Engineer: The starting design is a 75-residue minibinder against a cytoplasmic protein from Bacilli.

Target sequence: MNNNDRLLRLRYAIDLKDRDLIKAFELGGVPLTKEEARAVLTKVQDKHEEDAEKNVYEKALNNQVFDAFLNGLILLARGPQKEKPAGTAVQPSKDIKNINIVLLKKLKIALSMTTEDILAIFAEVELYPSKGEIGAFLRKEGQRNFKPCGDKYMRNFLKGLGIYNRKK

Starting binder: GPSAESLAYYREFRRLLDEIRRNRDNAGEALRQLAAIVEELGSEEAVVDIFDELGDDEYDDEEIRFYVSWALSYQ

Folding the sequences together gives this model.
């Protein structure tokens, strides 16, 4: 799963409109034109690659750009922001080795989720991680009890998020 | 074990973070209170250290830093 796949699934899960998607990239410091925003969401069709496990997009999102988008989403979702002193920002992620952990952490912030909300989202797709396992996903690599969050878990989380949001 | 002072700060921070997260559109007073306590402690690192000492399992370092940074920028 690449970051374009993550963006498409997230956009569907939270019903993120084109206007807000573009605004999040802008707030994250990596502004996209309308055409570039379309390109990151547009798969390159190759009917001879039907067995390929990788989707290819007209414009690829690397980890740094996707992290910037997530920072912008946090800022877009943050409440009263009338005055922002210079130098105040969501901290950029350093040396992104596990983008799924970054995505889960920043979604928890952007969507004001509790750990209980995350458990309920996984339950929508019949996954039942413990509270301790969620904590392990959210820890930095190298910390005690760290557990990487794989693509299977993230795909199911985003699917569950979509179901969970439609029930609210 | 944690001091009575550390526990008091932890409880107040936890209450404010929970309130800001729950009432994002009306978080201004909670943000101001959070900023005041951060300034009293002298750094956001002091807040992170208190949450680690108390074994908090709801807010990781990055979340704490986000809310602290927001509070300090809000005024």
């Amino acid at each position: 799963m690449n970051n374009n796949d993550r963006l498409l699934r997230l956009r569907y899960a939270i019903d993120l409109k084109d206007r807000d998607l573009i605004k999040a990239f802008e707030l994250g410091g990596v502004p996209l034109t309308k055409e570039e925003a379309r390109a990151v969401l547009t798969k390159v069709q190759d009917k001879h690659e039907e067995d390929a496990e990788k989707n290819v997009y007209e414009k690829a999102l690397n980890n740094q750009v996707f992290d910037a988008f997530l920072n912008g989403l946090i800022l877009l979702a943050r409440g009263p922001q009338k005055e922002k002193p210079a130098g105040t920002a969501v901290q950029p992620s350093k040396d992104i080795k596990n983008i799924n952990i970054v995505l889960l952490k920043k979604l928890k912030i952007a969507l004001s989720m509790t750990t209980e909300d995350i458990l309920a989202i996984f339950a929508e797709v019949e996954l039942y991680p413990s509270k301790g396992e969620i904590g392990a996903f959210l820890r930095k690599e190298g910390q005690r009890n760290f557990k990487p969050c794989g693509d299977k878990y993230m795909r199911n989380f985003l699917k569950g998020l979509g179901i969970y949001n439609r029930k609210k | 074990g944690p001091s009575a002072e550390s526990l008091a700060y932890y409880r107040e921070f936890r209450r404010l973070l929970d309130e800001i997260r729950r009432n994002r559109d009306n978080a201004g007073e909670a943000l101001r209170q959070l900023a005041a306590i951060v300034e009293e402690l002298g750094s956001e690192e002091a807040v992170v250290d208190i949450f680690d000492e108390l074994g908090d399992d709801e807010y990781d370092d990055e979340e704490i830093r986000f809310y602290v940074s927001w509070a300090l920028s809000y005024q």

How does it sit?

Analyst: Every structure and outcome here is computed rather than measured. Binder Glu58, Asp60, Glu62 and Glu63 form salt bridges with target Lys105 or Lys108. On binder helix 4, Phe66 rests against target Ile74, Arg78 and Ile109, and Trp70 against target Arg78. Binder Arg21 and Arg24 hydrogen-bond around target Ser112.

Engineer: Asp60Ser replaces a loop residue paired with target Lys105. Is it true that recognition would suffer?

Analyst: No, it is predicted to improve, making this variant the incumbent, our best so far. Serine lies against that lysine without a salt bridge. Perhaps removing one charge eases repulsion in this acidic binder stretch.

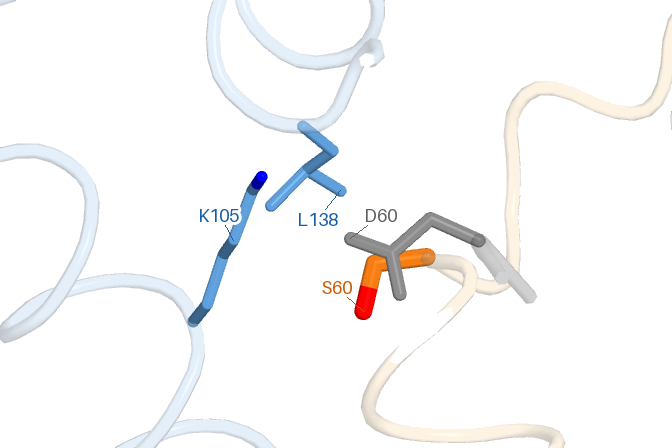
Asp60Ser near target Lys105 and Leu138, with the old side chain gray, the new orange and target residues blue. Dashes in these pictures mark polar contacts in a single prediction; only those that persist from model to model count as bonds in the text.

Engineer: Ala4Pro changes a helix 1 residue with no lasting contact, and Ser69Asn a helix 4 residue grazing target Thr88. A weaker or stronger partner?

Analyst: Stronger, by prediction, and both edits stay. Pro4 remains off the interface, while Asn69 settles against target Ala89. That packing may help, though neither edit is tested alone.

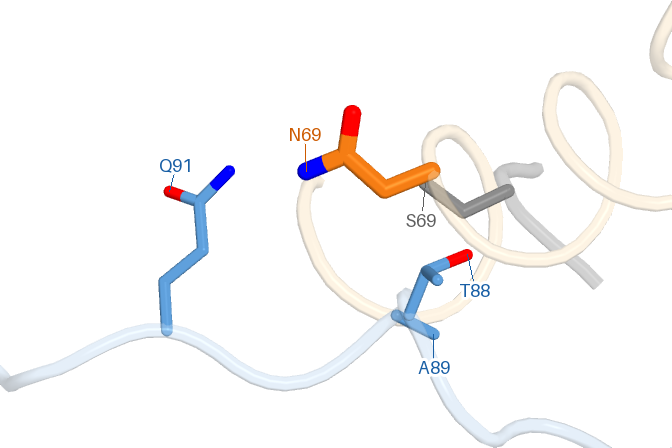
Ser69Asn near target Thr88, Ala89 and Gln91.

Engineer: Ser60Met enlarges the residue against target Lys105. Does it bind worse than the incumbent?

Analyst: No, it is modelled as about equivalent, so serine stays. Methionine also reaches target Lys108, Ile109 and Leu138, but binder Arg21 loses a backbone hydrogen bond. Extra bulk here apparently buys little.

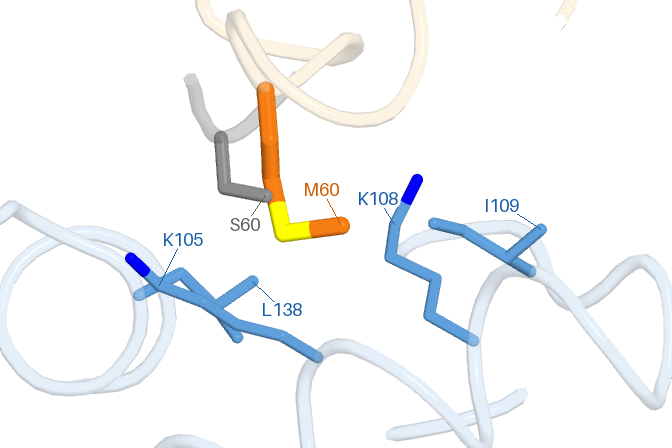
Ser60Met near target Lys105, Lys108, Ile109 and Leu138.

Engineer: Asp61Lys and Glu63Arg reverse helix 4 charges paired with target Lys140 and Lys108, respectively. An upgrade or a downgrade?

Analyst: A large predicted downgrade. No reliable pose emerges. Positive side chains facing lysines probably repel, though the blame cannot be divided.

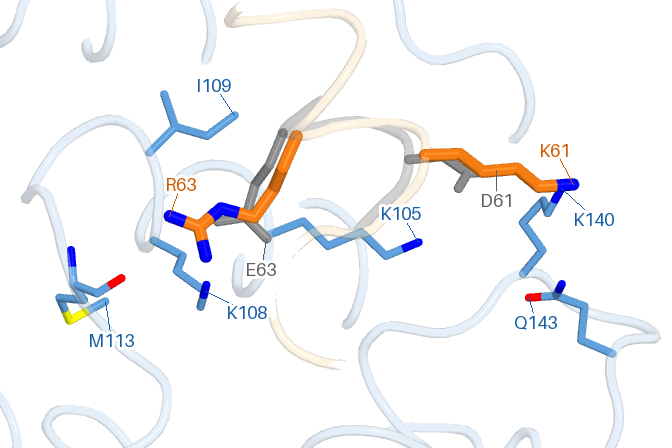
Asp61Lys and Glu63Arg, laid onto the earlier pose, near target Lys108 and Lys140.

Engineer: Glu58Arg replaces a loop residue that salt-bridges target Lys108 and hydrogen-bonds to target Thr115. What is the consequence for binding?

Analyst: Greatly reduced binding is expected. The binder has no dependable placement. Arginine likely repels the lysine and cannot accept hydrogen bonds as the carboxylate does.

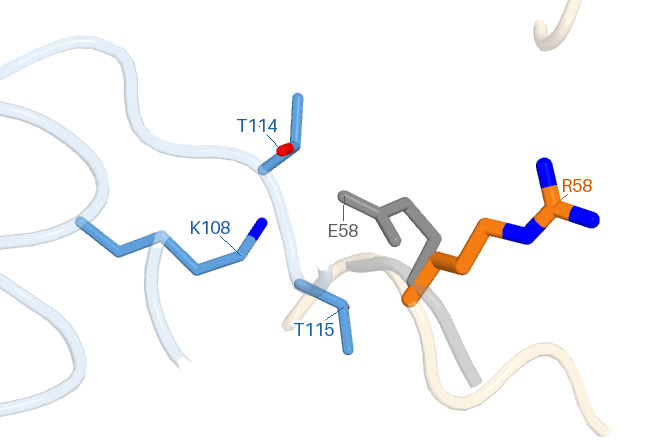
Glu58Arg near target Lys108, Thr114 and Thr115.

Engineer: Phe66Leu removes a ring now nestled among target Ile74, Arg78, Ala89, Val90 and Ile109. Is binding tightened or loosened?

Analyst: Much loosened, in the prediction. Leucine retains only target Val90 and Ile109, and binder Glu62 switches from target Lys105 to Lys106. Leucine seems too small for this largely hydrophobic patch.

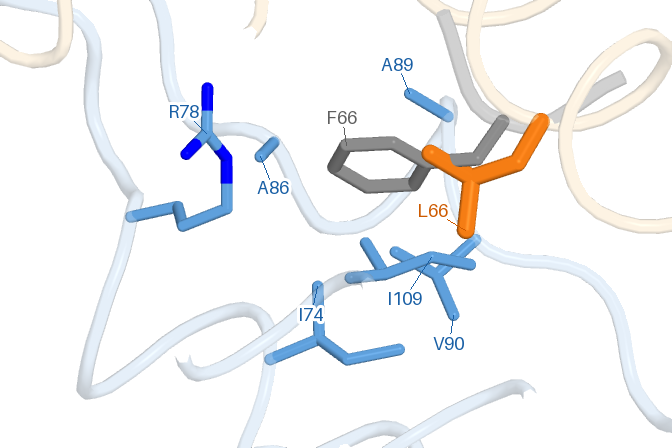
Phe66Leu near target Ile74, Arg78, Val90 and Ile109.

Engineer: Arg24Gln changes a loop residue touching target Arg78 and Ser112, and Arg65Glu a helix 4 residue near target Lys94. These would impair recognition: true?

Analyst: Not true; predicted recognition improves, and both are kept. Gln24 hydrogen-bonds to target Arg78 and Ser112, while Glu65 only brushes target Lys94. Each removes a positive charge facing another, plausibly relieving repulsion.

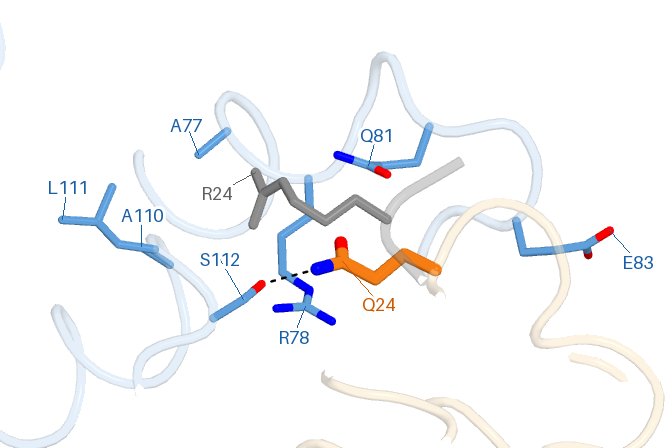
Arg24Gln near target Arg78, Gln81 and Ser112.

Engineer: Glu65Arg restores arginine where glutamate brushes target Lys94. Is that partner weaker or stronger?

Analyst: Apparently neither, as computed, so Glu65 stays. Arginine just grazes target Ala89. This suggests that Arg24Gln supplies the previous gain.

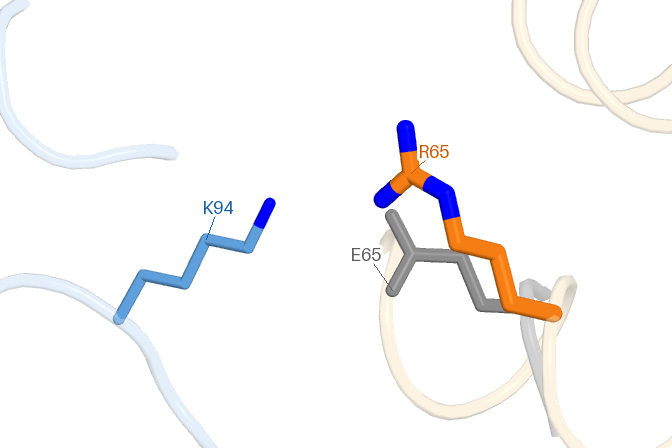
Glu65Arg near target Lys94.

Engineer: Leu31Arg alters a helix 2 residue in light contact with target Glu83. Is binding worse than the incumbent's?

Analyst: Yes, it is predicted to be worse. Arginine finds no steady partner despite the nearby acid, and binder Phe66 loses target Pro85 and Ala89, which may explain the cost.

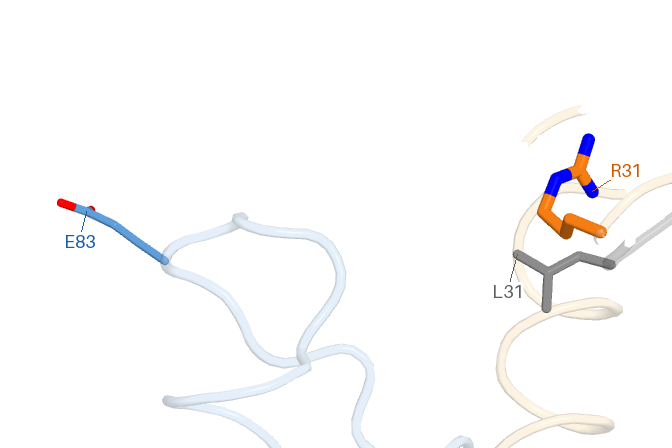
Leu31Arg near target Glu83.

Engineer: Glu62Gln neutralizes a helix 4 residue salt-bridged to target Lys105. Upgrade or downgrade?

Analyst: A steep downgrade in modelled binding. Glutamine holds no contact, the pose shifts, and binder Gln24 loses its hydrogen bonds. Since side-chain size hardly changes, the charge probably anchors the helix.

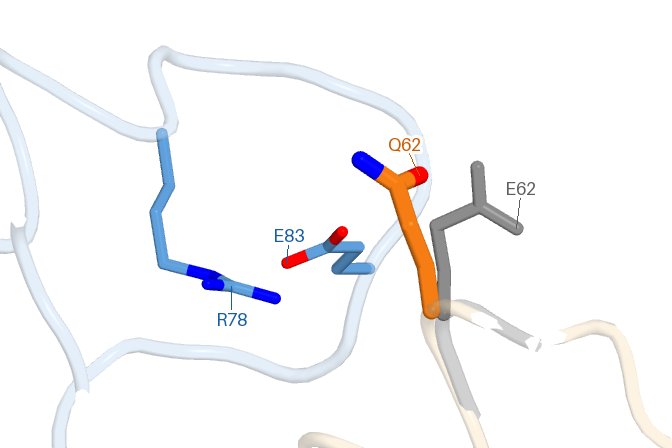
Glu62Gln, with the old binder laid onto the new pose and target Arg78 and Glu83 drawn.

Engineer: Ile20Asp changes a helix 1 residue grazing target Arg78, while Glu58Arg replaces the acid holding target Lys108 and Thr115. How would you summarise the effect?

Analyst: Sharply reduced binding is predicted. The binder moves, Asp20 still only grazes its neighbour, and Arg58 keeps just a backbone hydrogen bond to target Lys108. Glu58Arg, already damaging alone, could account for this.

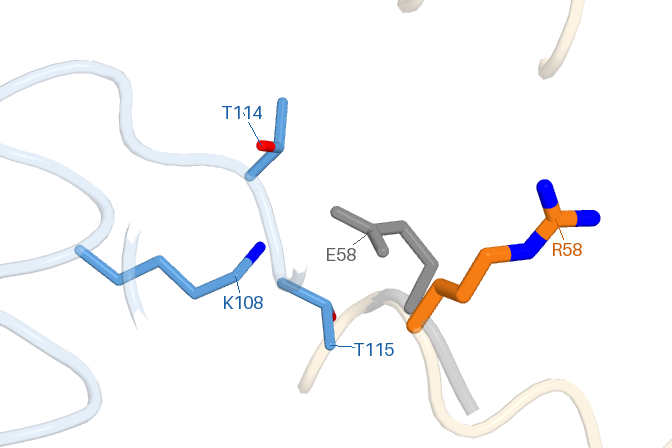
Glu58Arg near target Lys108, Thr114 and Thr115.

Engineer: Ala27Gly trims a helix 2 residue skimming target Glu83, and Asp61Ala removes the acid paired with target Lys140. Tighter or looser?

Analyst: Looser, as modelled. Gly27 skims target Glu83 and Lys84, and Ala61 touches target Lys140 without a salt bridge. Either the lost charge or glycine's flexibility could be responsible.

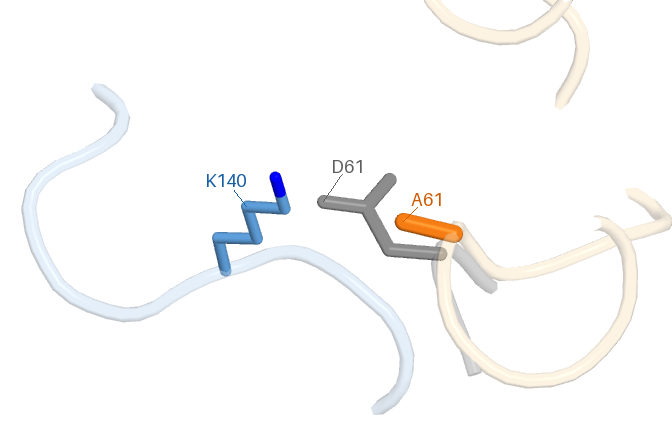
Asp61Ala near target Lys140.

Engineer: Arg21Leu replaces a helix 1 residue that lies against target Ser112 and Thr114 and hydrogen-bonds to the target Met113 backbone. Gly28Lys accompanies it on helix 2, where glycine scarcely reaches target Glu83. Is it true that recognition would be impaired?

Analyst: True, and severely, in the prediction. Leu21 only brushes arginine's partners, while Lys28 rests on target Glu83. The missing hydrogen bond may matter, but the edits are not separated.

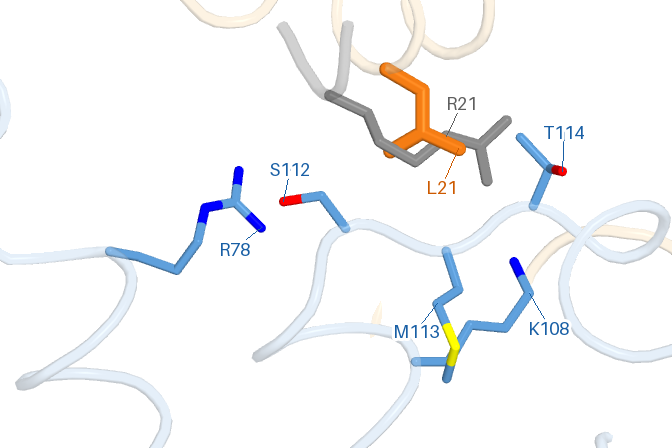
Arg21Leu near target Ser112, Met113 and Thr114.

Engineer: Asn69Val changes the helix 4 residue against target Ala89. A weaker or stronger partner?

Analyst: Stronger, the prediction suggests, and it becomes the incumbent. Valine keeps that contact. Binder Ile20 and Arg21 gain backbone hydrogen bonds to target Arg78, and binder Asn23 bonds to target Gln81, while binder Gln24 lets go. A nonpolar side chain plausibly suits alanine's methyl group better.

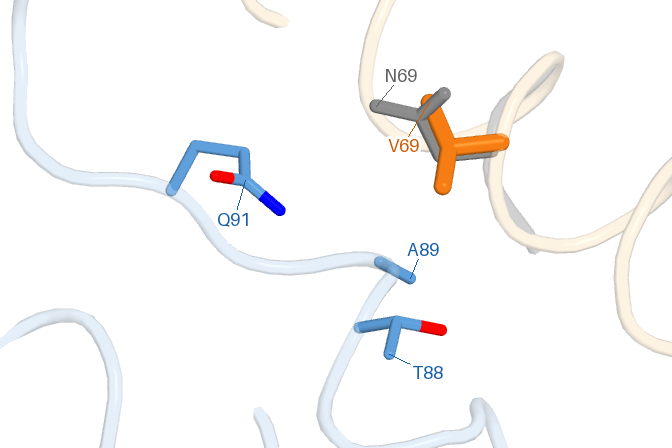
Asn69Val near target Thr88, Ala89 and Gln91.

Engineer: Phe66Met and Trp70Gly remove the ring in the target's Ile74 and Ile109 patch and the ring now along target Glu83, Lys84 and Pro85. Worse than the incumbent?

Analyst: Yes, computed binding is far worse. Met66 keeps target Ile74, Ala89 and Ile109, Gly70 makes only glancing contact, and the pose changes. Losing so much aromatic surface is the likely cause.

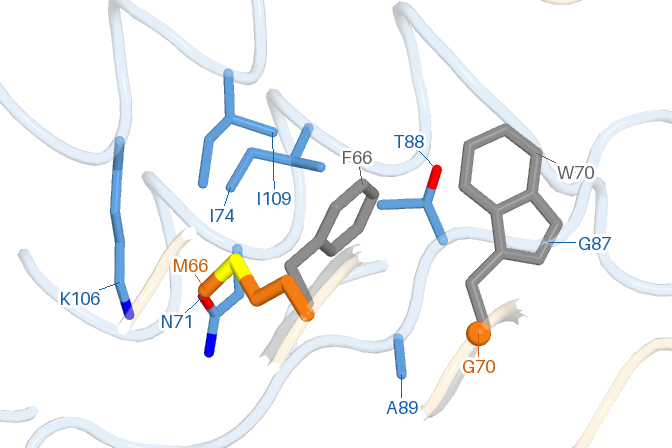
Phe66Met and Trp70Gly near target Ile74, Thr88, Ala89 and Ile109.

Engineer: Arg21Glu reverses the charge beside target Ser112 and Met113, and Trp70Tyr replaces the ring hydrogen-bonded to the target Lys84 backbone. Is this an upgrade or a downgrade?

Analyst: A major downgrade is expected. In a shifted pose, Glu21 hardly reaches its neighbours and Tyr70 bonds to target Gln81 instead. Losing the grip on both target loops probably hurts.

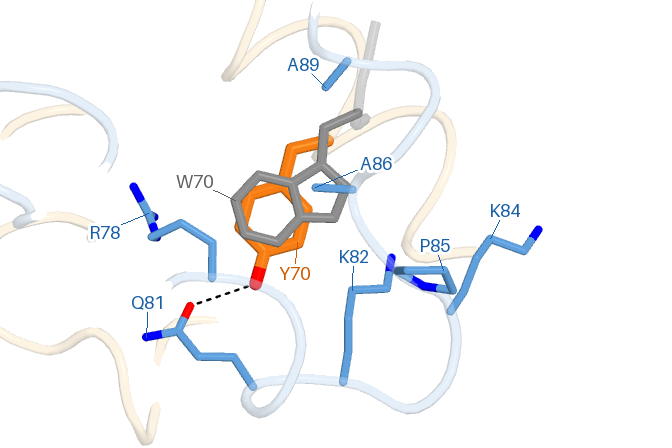
Trp70Tyr near target Gln81, Lys84 and Pro85.

Engineer: Arg21Tyr alone replaces the arginine bonded to the target Met113 backbone. What follows for binding?

Analyst: Much reduced binding, by prediction. Tyrosine lies against target Ser112 and Met113 without hydrogen bonding. Arginine's reach and hydrogen-bond donors seem to outweigh its closeness to positive target Lys108.

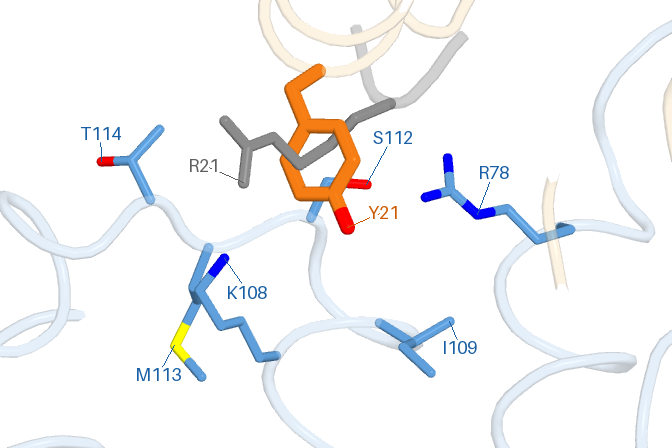
Arg21Tyr near target Lys108, Ser112 and Met113.

Engineer: Leu31Met changes a residue now resting on target Glu83, and Asp61Tyr the acid bridging to target Lys140. Tightened or loosened?

Analyst: Loosened, going by the prediction. Met31 has no stable contact, and Tyr61 merely grazes target Lys94 and Leu138. Lost packing and the lost salt bridge may both contribute.

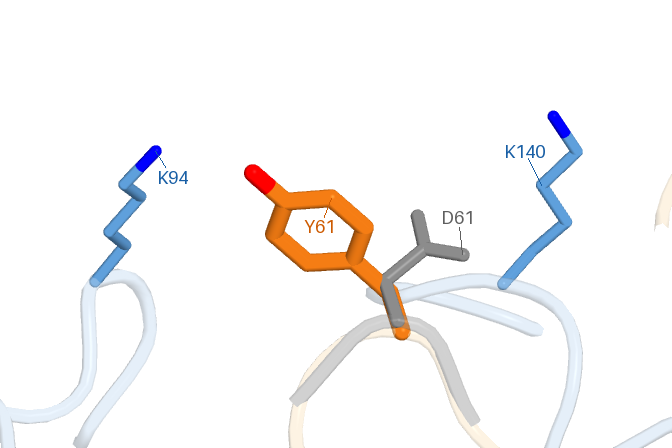
Asp61Tyr near target Lys94 and Lys140.

Engineer: Which design is best overall?

Analyst: The incumbent carrying Ala4Pro, Arg24Gln, Asp60Ser, Arg65Glu and Ser69Val. Its interface is confidently modelled, and its predicted binding is far better than the start's.

Final binder: GPSPESLAYYREFRRLLDEIRRNQDNAGEALRQLAAIVEELGSEEAVVDIFDELGDDEYSDEEIEFYVVWALSYQ

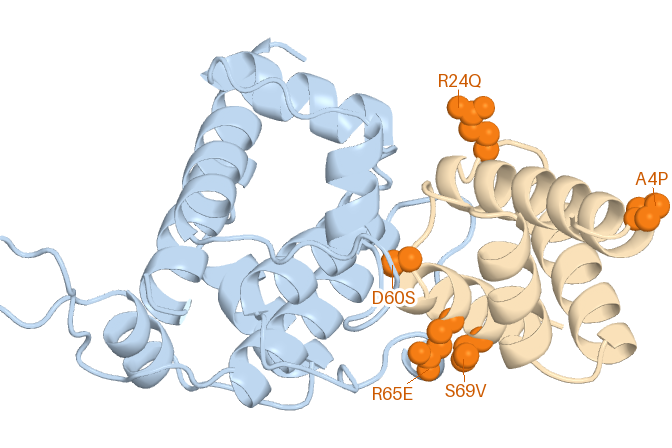
The final complex, with the target pale blue, the binder pale orange and side chains that differ from the start as orange spheres.

Engineer: What does this target want from a binder?

Analyst: The predictions favor acids at binder positions 58 and 62, facing target Lys108 and Lys105, and probably at 61 and 63, though those change only in paired edits. They favor Phe66 filling the hydrophobic patch and Arg21 bonding to the target Met113 backbone. Binder Trp70 looks useful along the target loop, but is never edited alone.

Around that core, they favor a neutral residue at binder position 60, glutamine over arginine at 24, and valine at 69, while 65 tolerates either charge. They disfavor neutralizing or reversing the anchoring acids, shrinking Phe66, replacing Arg21, or putting arginine at 31.